# Editing a minibinder against a beta/gamma crystallin domain protein

The target was a Streptomyces killer toxin-like beta/gamma crystallin domain-containing protein from Micromonospora.

Target sequence: MGVNAILKKAAIGVAAAATLTAGTVVATAGPAAAAMGQGRVQLCSQGNYWSYLEYTGTYLSSYRVAPGSCGKWDIPAGTYQIEVRGMFNTSSSTFWMGSFAASASSNPGWKVYTRGTTANGGQDAWWYATQS

Starting minibinder: MKIIIVNAGGKEIARFVLDEDDDDIKIKPTINKPENVKLSIKDFKEDIKDFLTEKEQKVVLEAFEEVLKEINQ

Structure prediction before any mutation:
Amino acid sequence: MGVNAILKKAAIGVAAAATLTAGTVVATAGPAAAAMGQGRVQLCSQGNYWSYLEYTGTYLSSYRVAPGSCGKWDIPAGTYQIEVRGMFNTSSSTFWMGSFAASASSNPGWKVYTRGTTANGGQDAWWYATQS
Amino acid sequence: MKIIIVNAGGKEIARFVLDEDDDDIKIKPTINKPENVKLSIKDFKEDIKDFLTEKEQKVVLEAFEEVLKEINQ
């Protein structure tokens, strides 16, 4: 009985699979990325309306984000502030919600959450941002 | 860490600056009192779970309660 050869192959095979599984698990356990990466921004639309970002210093904006969804993007070069906008549900009109200083150099990046409703001409809407 | 809270007229309602000092979380709230602002602590509480520790959540929610008190005066 070739215990050395069989055991070595089985152990090496199992160890290699275990090593790959352990390595894969470690890799998939990536940073608990509470912090947004440098120069990145996340927008979560958590009100009853679509929202999006405009990048002041550029002529760019983000994709629109549906209620209950999030989007993440690089902050475009040249940006010196991010403007938050909401979209009315009953028309194609949008409403400006405010701005905050941010750039492609922001480290960590920013997370933005829009909340509230479009009631009272959008006055019942609010948002918050965290650099975390 | 910094959290800014803004109404949809671009008026800053509050700003929380968190600082860690010897395993303690210190918060420096700045509260502005714009009129006709509607905030939801339920919604805020749900969202901050994604980026705050339980210790941070406690101090931030206490500050948010103070914001609601100031707004409702």

Every structure and binding outcome described here came from computation rather than experiment.

1. The starting design served as the first template, the best design so far, and received A8V/D47L. Binder A8 touched target A125, while binder D47 formed a salt bridge with target R115, hydrogen-bonded to Y128 and lay against Y113. With these edits, the binder was predicted to grip the target far worse. No reliable pose emerged. Crowding at position 8 or loss of the charge pair could have been responsible.

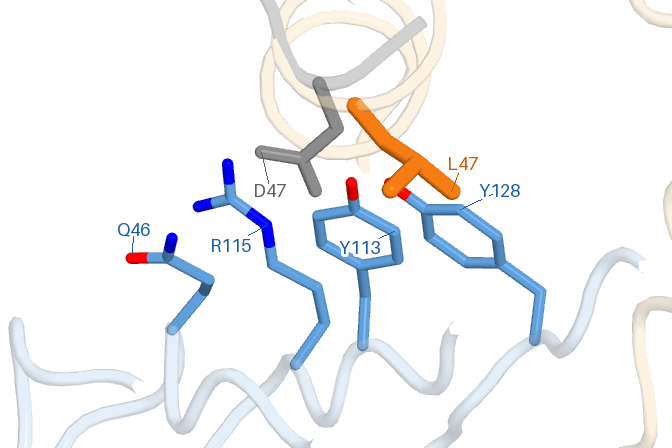
D47L near target Y113, R115 and Y128, with the old side chain gray, the new one orange and target residues blue. Each close-up shows one of several predicted models, with close polar atoms joined by dashes; the discussion ignores those that don't recur across predictions.

2. M1Y/N7I/F51V changed binder M1, which touched target S132; N7, which only grazed the target; and F51, which rested on target Y113, Y128 and T130. Taken together, the edits appeared to strongly disfavor predicted binding. The binder could not be placed with confidence. Removing an aromatic ring from between two tyrosines was one plausible cause.

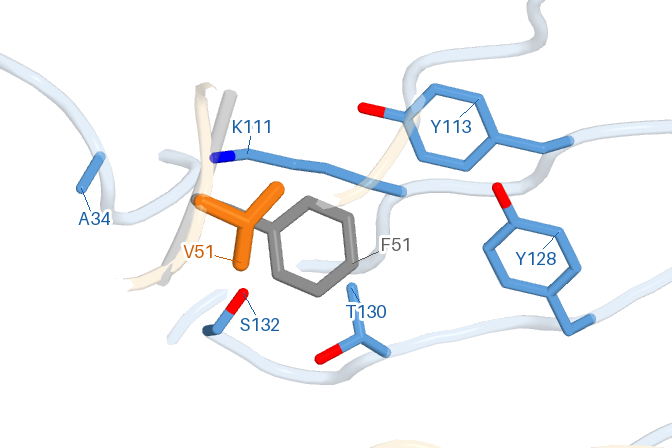
F51V beside target Y113, Y128 and T130.

3. A8G removed the methyl group from a binder loop residue that leaned on target A125 and shared a backbone hydrogen bond with it. Relative to the template, A8G seemed to favor complex formation in the model, and it was carried forward. The backbone bond survived, and binder F64 gained contact with target W126. Glycine's small size and flexibility may have let the binder settle more comfortably.

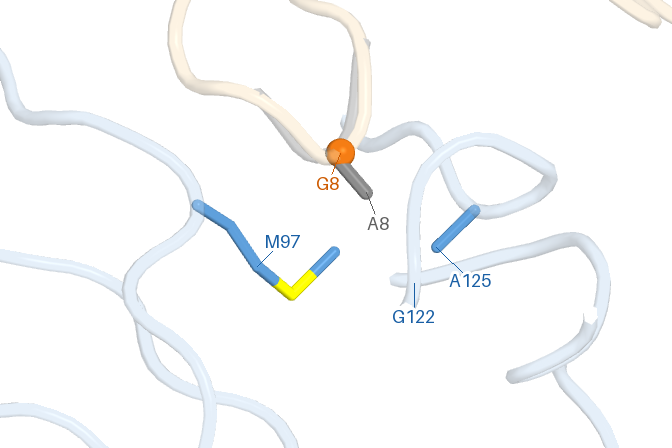
A8G near target M97, G122 and A125.

4. Next came K2I/V6F/I25V. Binder K2 hydrogen-bonded through its backbone to target T130 and Q131, V6 bonded to and rested against target W127, and I25 had no lasting contact. With these edits, the binder was predicted to grip better, and it became the template. The pose shifted, keeping those contacts while binder I2 reached target W110 and binder N36 hydrogen-bonded to target Q123. Nonpolar packing against tryptophan may have helped, though this variant could not separate the edits.

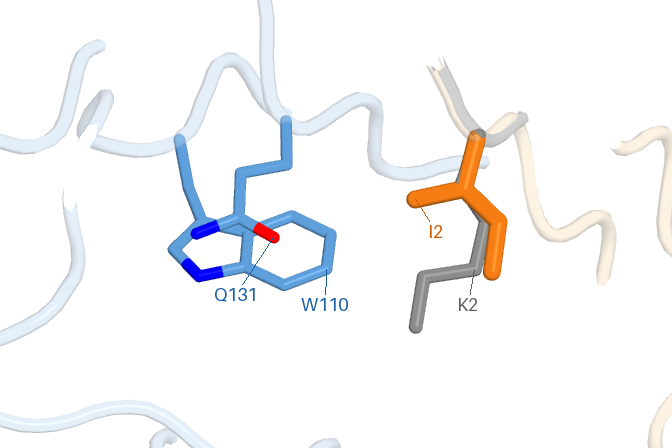
K2I beside target W110 and Q131.

5. P34A/D43G altered binder P34, which had no stable target contact, and D43, a salt-bridge partner of target R115. As a pair, the edits appeared neutral for predicted binding and were not kept. Binder G43 retained only the backbone bond to target R115, and binder F51 lost contact with target Y128. The salt bridge seemed dispensable, perhaps because binder D47 still paired with the same arginine.

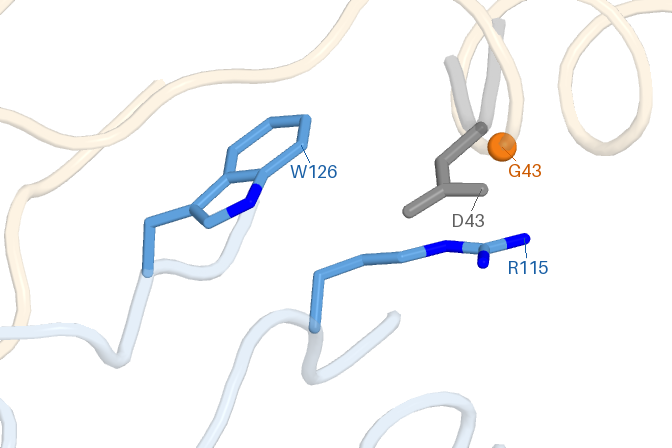
D43G near target R115 and W126.

6. F6V/D43K/D47F replaced the binder's ring on target W127 and both aspartates that paired with target R115. Relative to the template, the combination was predicted to strongly disfavor complex formation. The model found no convincing pose. Removing both acids and putting a positive lysine near the arginine probably spoiled the charge match.

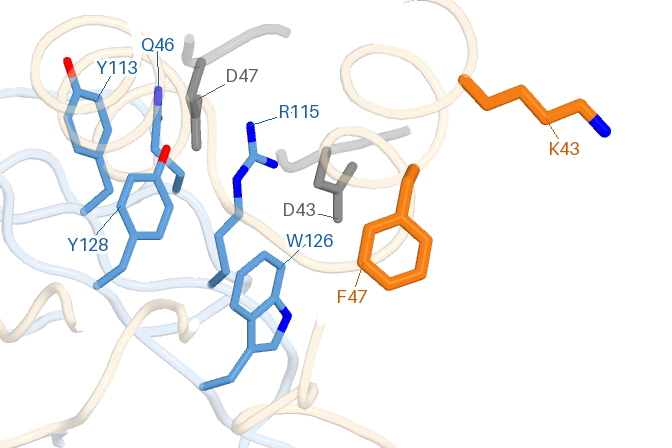
D43K and D47F near target Y113, R115 and Y128.

7. G8L added a bulky side chain where the binder's backbone bonded to target A125. With G8L, the binder's predicted grip was far worse. It adopted a different pose, in which L8 touched target W126 and the A125 bond was gone. Alongside glycine's advantage over alanine, this suggested there was little room for a side chain.

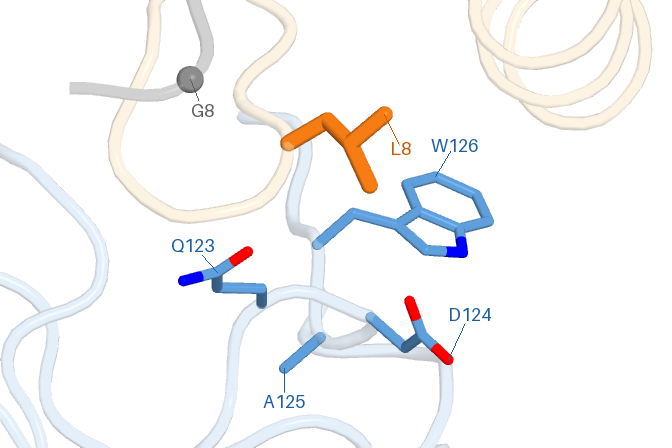
G8L near target D124, A125 and W126.

8. F6I/G10W changed binder F6, on target W127, and G10, whose backbone bonded to target M97. Taken together, the edits appeared to weaken predicted binding greatly. Binder W10 contacted target W96, M97 and Q123, but the pose shifted: binder I6 moved to target Y128, and I2 and I4 lost their backbone bonds to the target. The new packing apparently could not compensate for a strand pulled out of register.

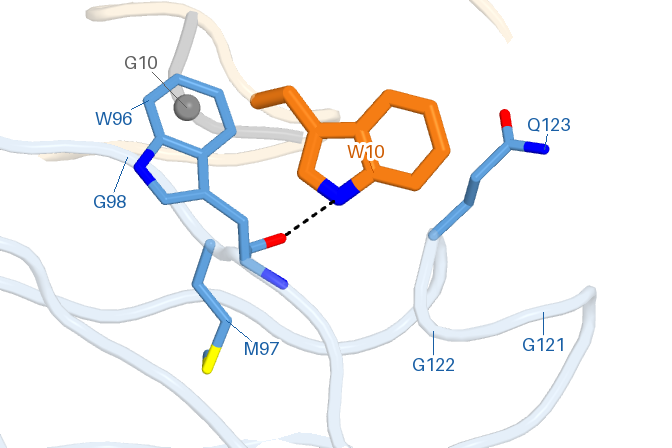
G10W beside target W96, M97 and Q123.

9. I2K restored the binder's original lysine where isoleucine touched target W110. Relative to the template, I2K seemed to disfavor complex formation in the model. The backbone bonds remained, but the W110 contact disappeared and the pose shifted. This isolated a benefit of isoleucine, probably its better fit against a nonpolar ring.

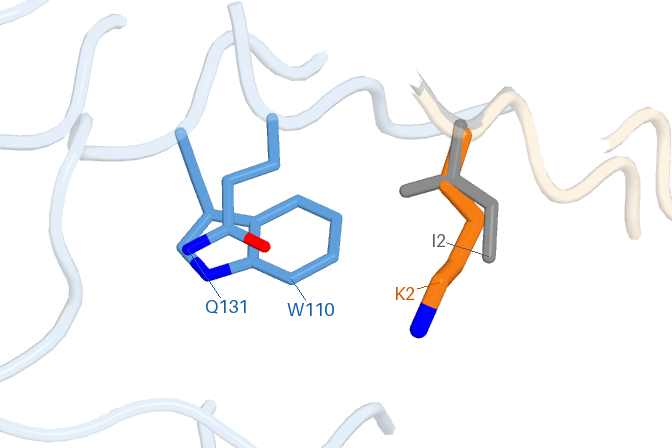
I2K beside target W110 and Q131.

10. M1I/G9A edited binder M1, against target S132, and G9, which brushed target W96 and M97. With this pair, the binder was expected to grip worse. The contacts were essentially unchanged and did not explain the decline.

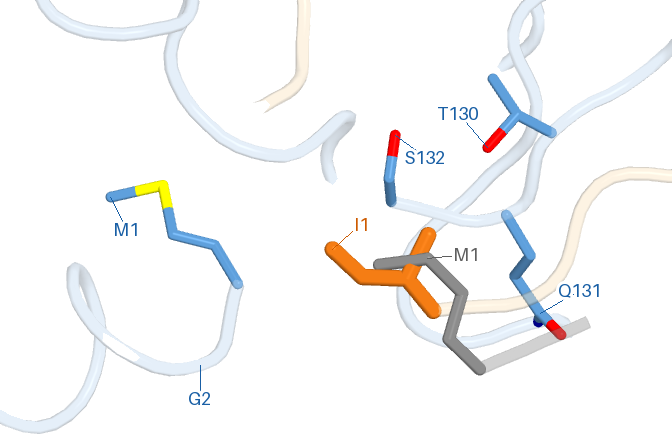
M1I near target T130, Q131 and S132.

11. G9N/P34A changed two binder loop residues: G9, at the fringe of target W96 and M97, and P34, which had no steady partner on the target. Together, the edits appeared to favor predicted binding, and both joined the template. N9 and A34 added no contacts of their own, but binder D50 gained a backbone bond to target A33, while binder N36 lost its bond to target Q123. An indirect effect on loop shape was possible, though neither edit could be credited alone.

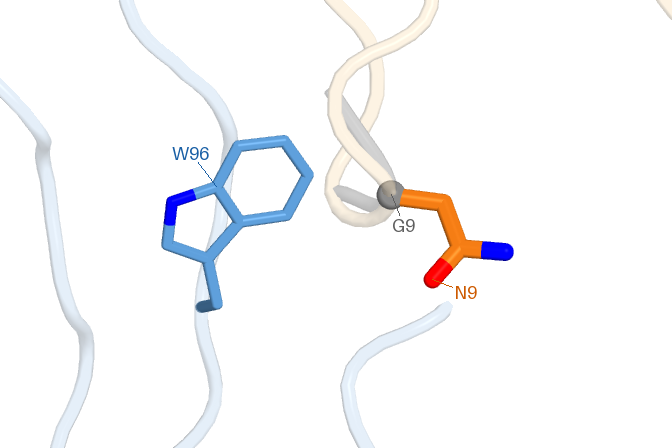
G9N beside target W96.

12. F6W/D47E enlarged binder F6, on target W127, and lengthened D47, which met target Y113, R115 and Y128. Relative to the template, the pair was computed to make complex formation much less favorable. Binder W6 additionally reached target G98 and S99, but the pose shifted, E47 had no lasting contact, and binder I2, N7 and G10 lost backbone bonds. Either larger side chain may have disturbed the fit, even with its chemistry preserved.

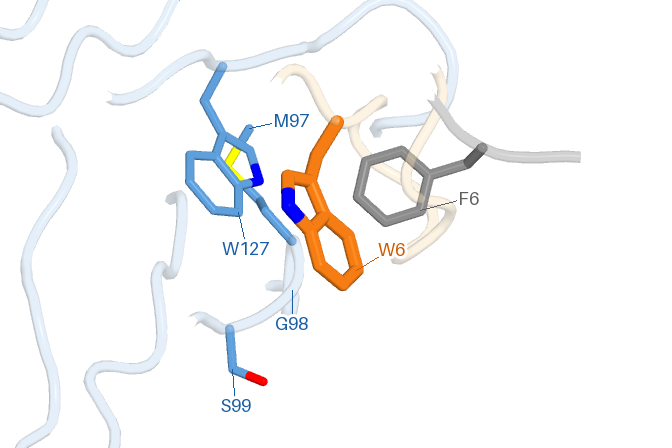
F6W near target G98, S99 and W127.

13. F6R swapped the binder's ring against target W127 for a long, charged side chain. With F6R, the binder was predicted to hold the target far less well. R6 kept the W127 contacts and even added a hydrogen bond to target S99's backbone. The likely cost was partly burying a charge in nonpolar surroundings.

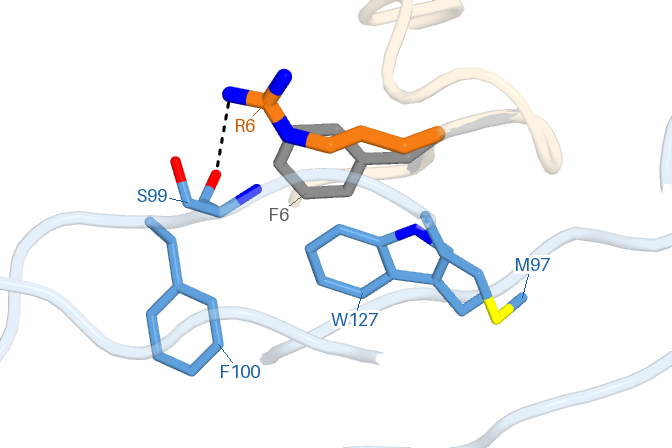
F6R near target S99, F100 and W127.

14. I2K/F6V reverted binder I2, now contacting only target T130 and Q131, and F6, on target W127. Taken together, the reversions appeared to disfavor predicted binding. Both positions kept their contacts, but backbone bonds from binder N7 to target W127 and binder D50 to target A33 vanished, suggesting a looser fit. Since I2K alone had hurt earlier, valine's share remained unclear.

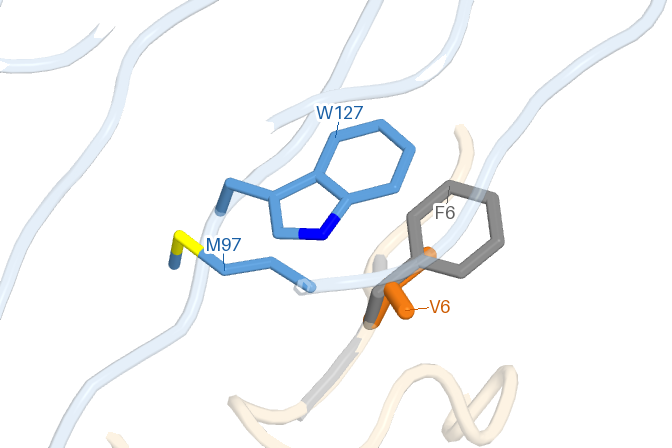
F6V beside target M97 and W127.

15. I2M/G10N/F44V changed binder I2, bonded to target T130 and Q131; G10, bonded to target M97; and F44, nestled against target W126 and Y128. Relative to the template, the edits seemed to strongly disfavor the modelled complex. No dependable pose was found. Crowding in the loop and lost aromatic packing were both plausible causes.

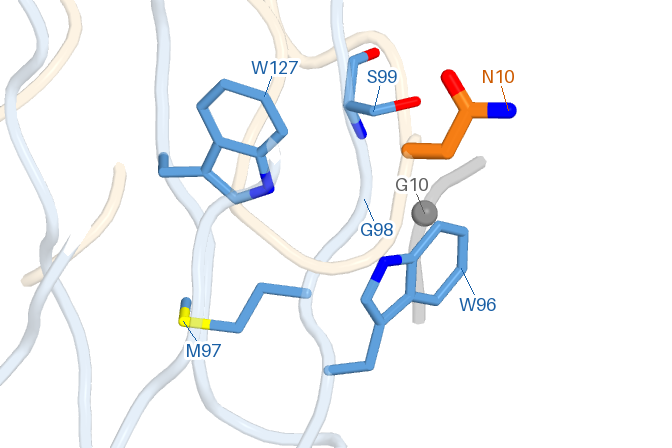
G10N near target W96, M97 and G98.

16. M1L replaced the binder's first residue, which lay against target S132. With M1L, the binder's predicted grip was worse. Leucine still touched S132, so the contacts offered no explanation. Since the M1I variant also declined, this spot may have suited methionine's flexible, unbranched chain.

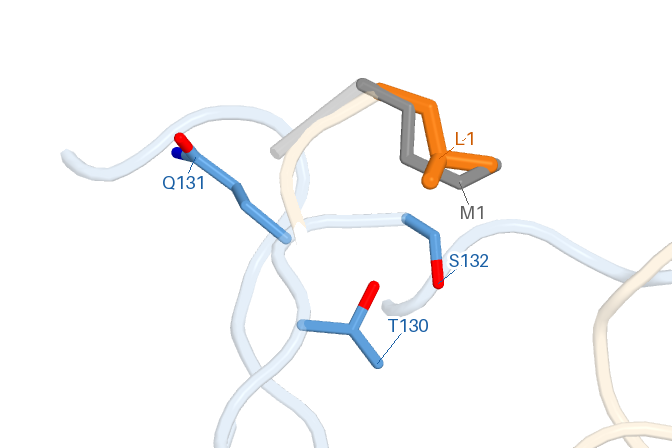
M1L near target T130, Q131 and S132.

17. I5Y/L39I altered two binder residues resting on target W126, with I5 also touching target Y128. As a pair, the edits appeared to sharply disfavor predicted binding. The binder's placement became uncertain. A larger ring or altered branching may have disrupted the packing around target W126.

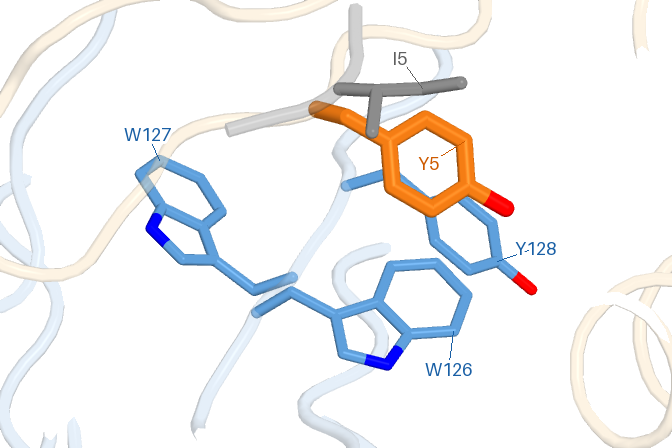
I5Y beside target W126, W127 and Y128.

The best design overall was variant 11, which carried K2I/V6F/A8G/G9N/I25V/P34A. Its interface was confidently modelled, and its predicted binding was far better than that of the starting design.

Final sequence: MIIIIFNGNGKEIARFVLDEDDDDVKIKPTINKAENVKLSIKDFKEDIKDFLTEKEQKVVLEAFEEVLKEINQ

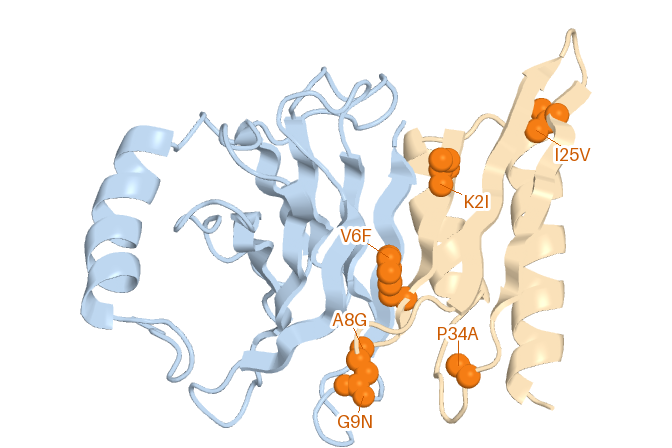
The final complex, with the target pale blue, the binder pale orange and side chains that differ from the start as orange spheres.

The predictions favored a binder whose first strand paired with target residues 125 to 131 through the backbones of binder positions 2, 4, 6 and 8. Nonpolar side chains lined this strand: in the final design, I4 met target W110, I5 met target W126 and Y128, and F6 met target W127. Single edits supported methionine over leucine at binder position 1, isoleucine over lysine at 2, phenylalanine over arginine at 6, and glycine over alanine or leucine at 8.

Beyond the strand, the favored design laid binder L39, F44, F51 and F64 across the aromatic patch of target Y113, W126 and Y128. It also placed a short acid, binder D47, against target R115, while the charge on binder D43 appeared optional. The predictions argued against bulk at binder position 8 and a positive charge at 6. More tentatively, because the edits came in combinations, they also argued against enlarging binder I5 or G10, shrinking F44 or F51, or replacing D47.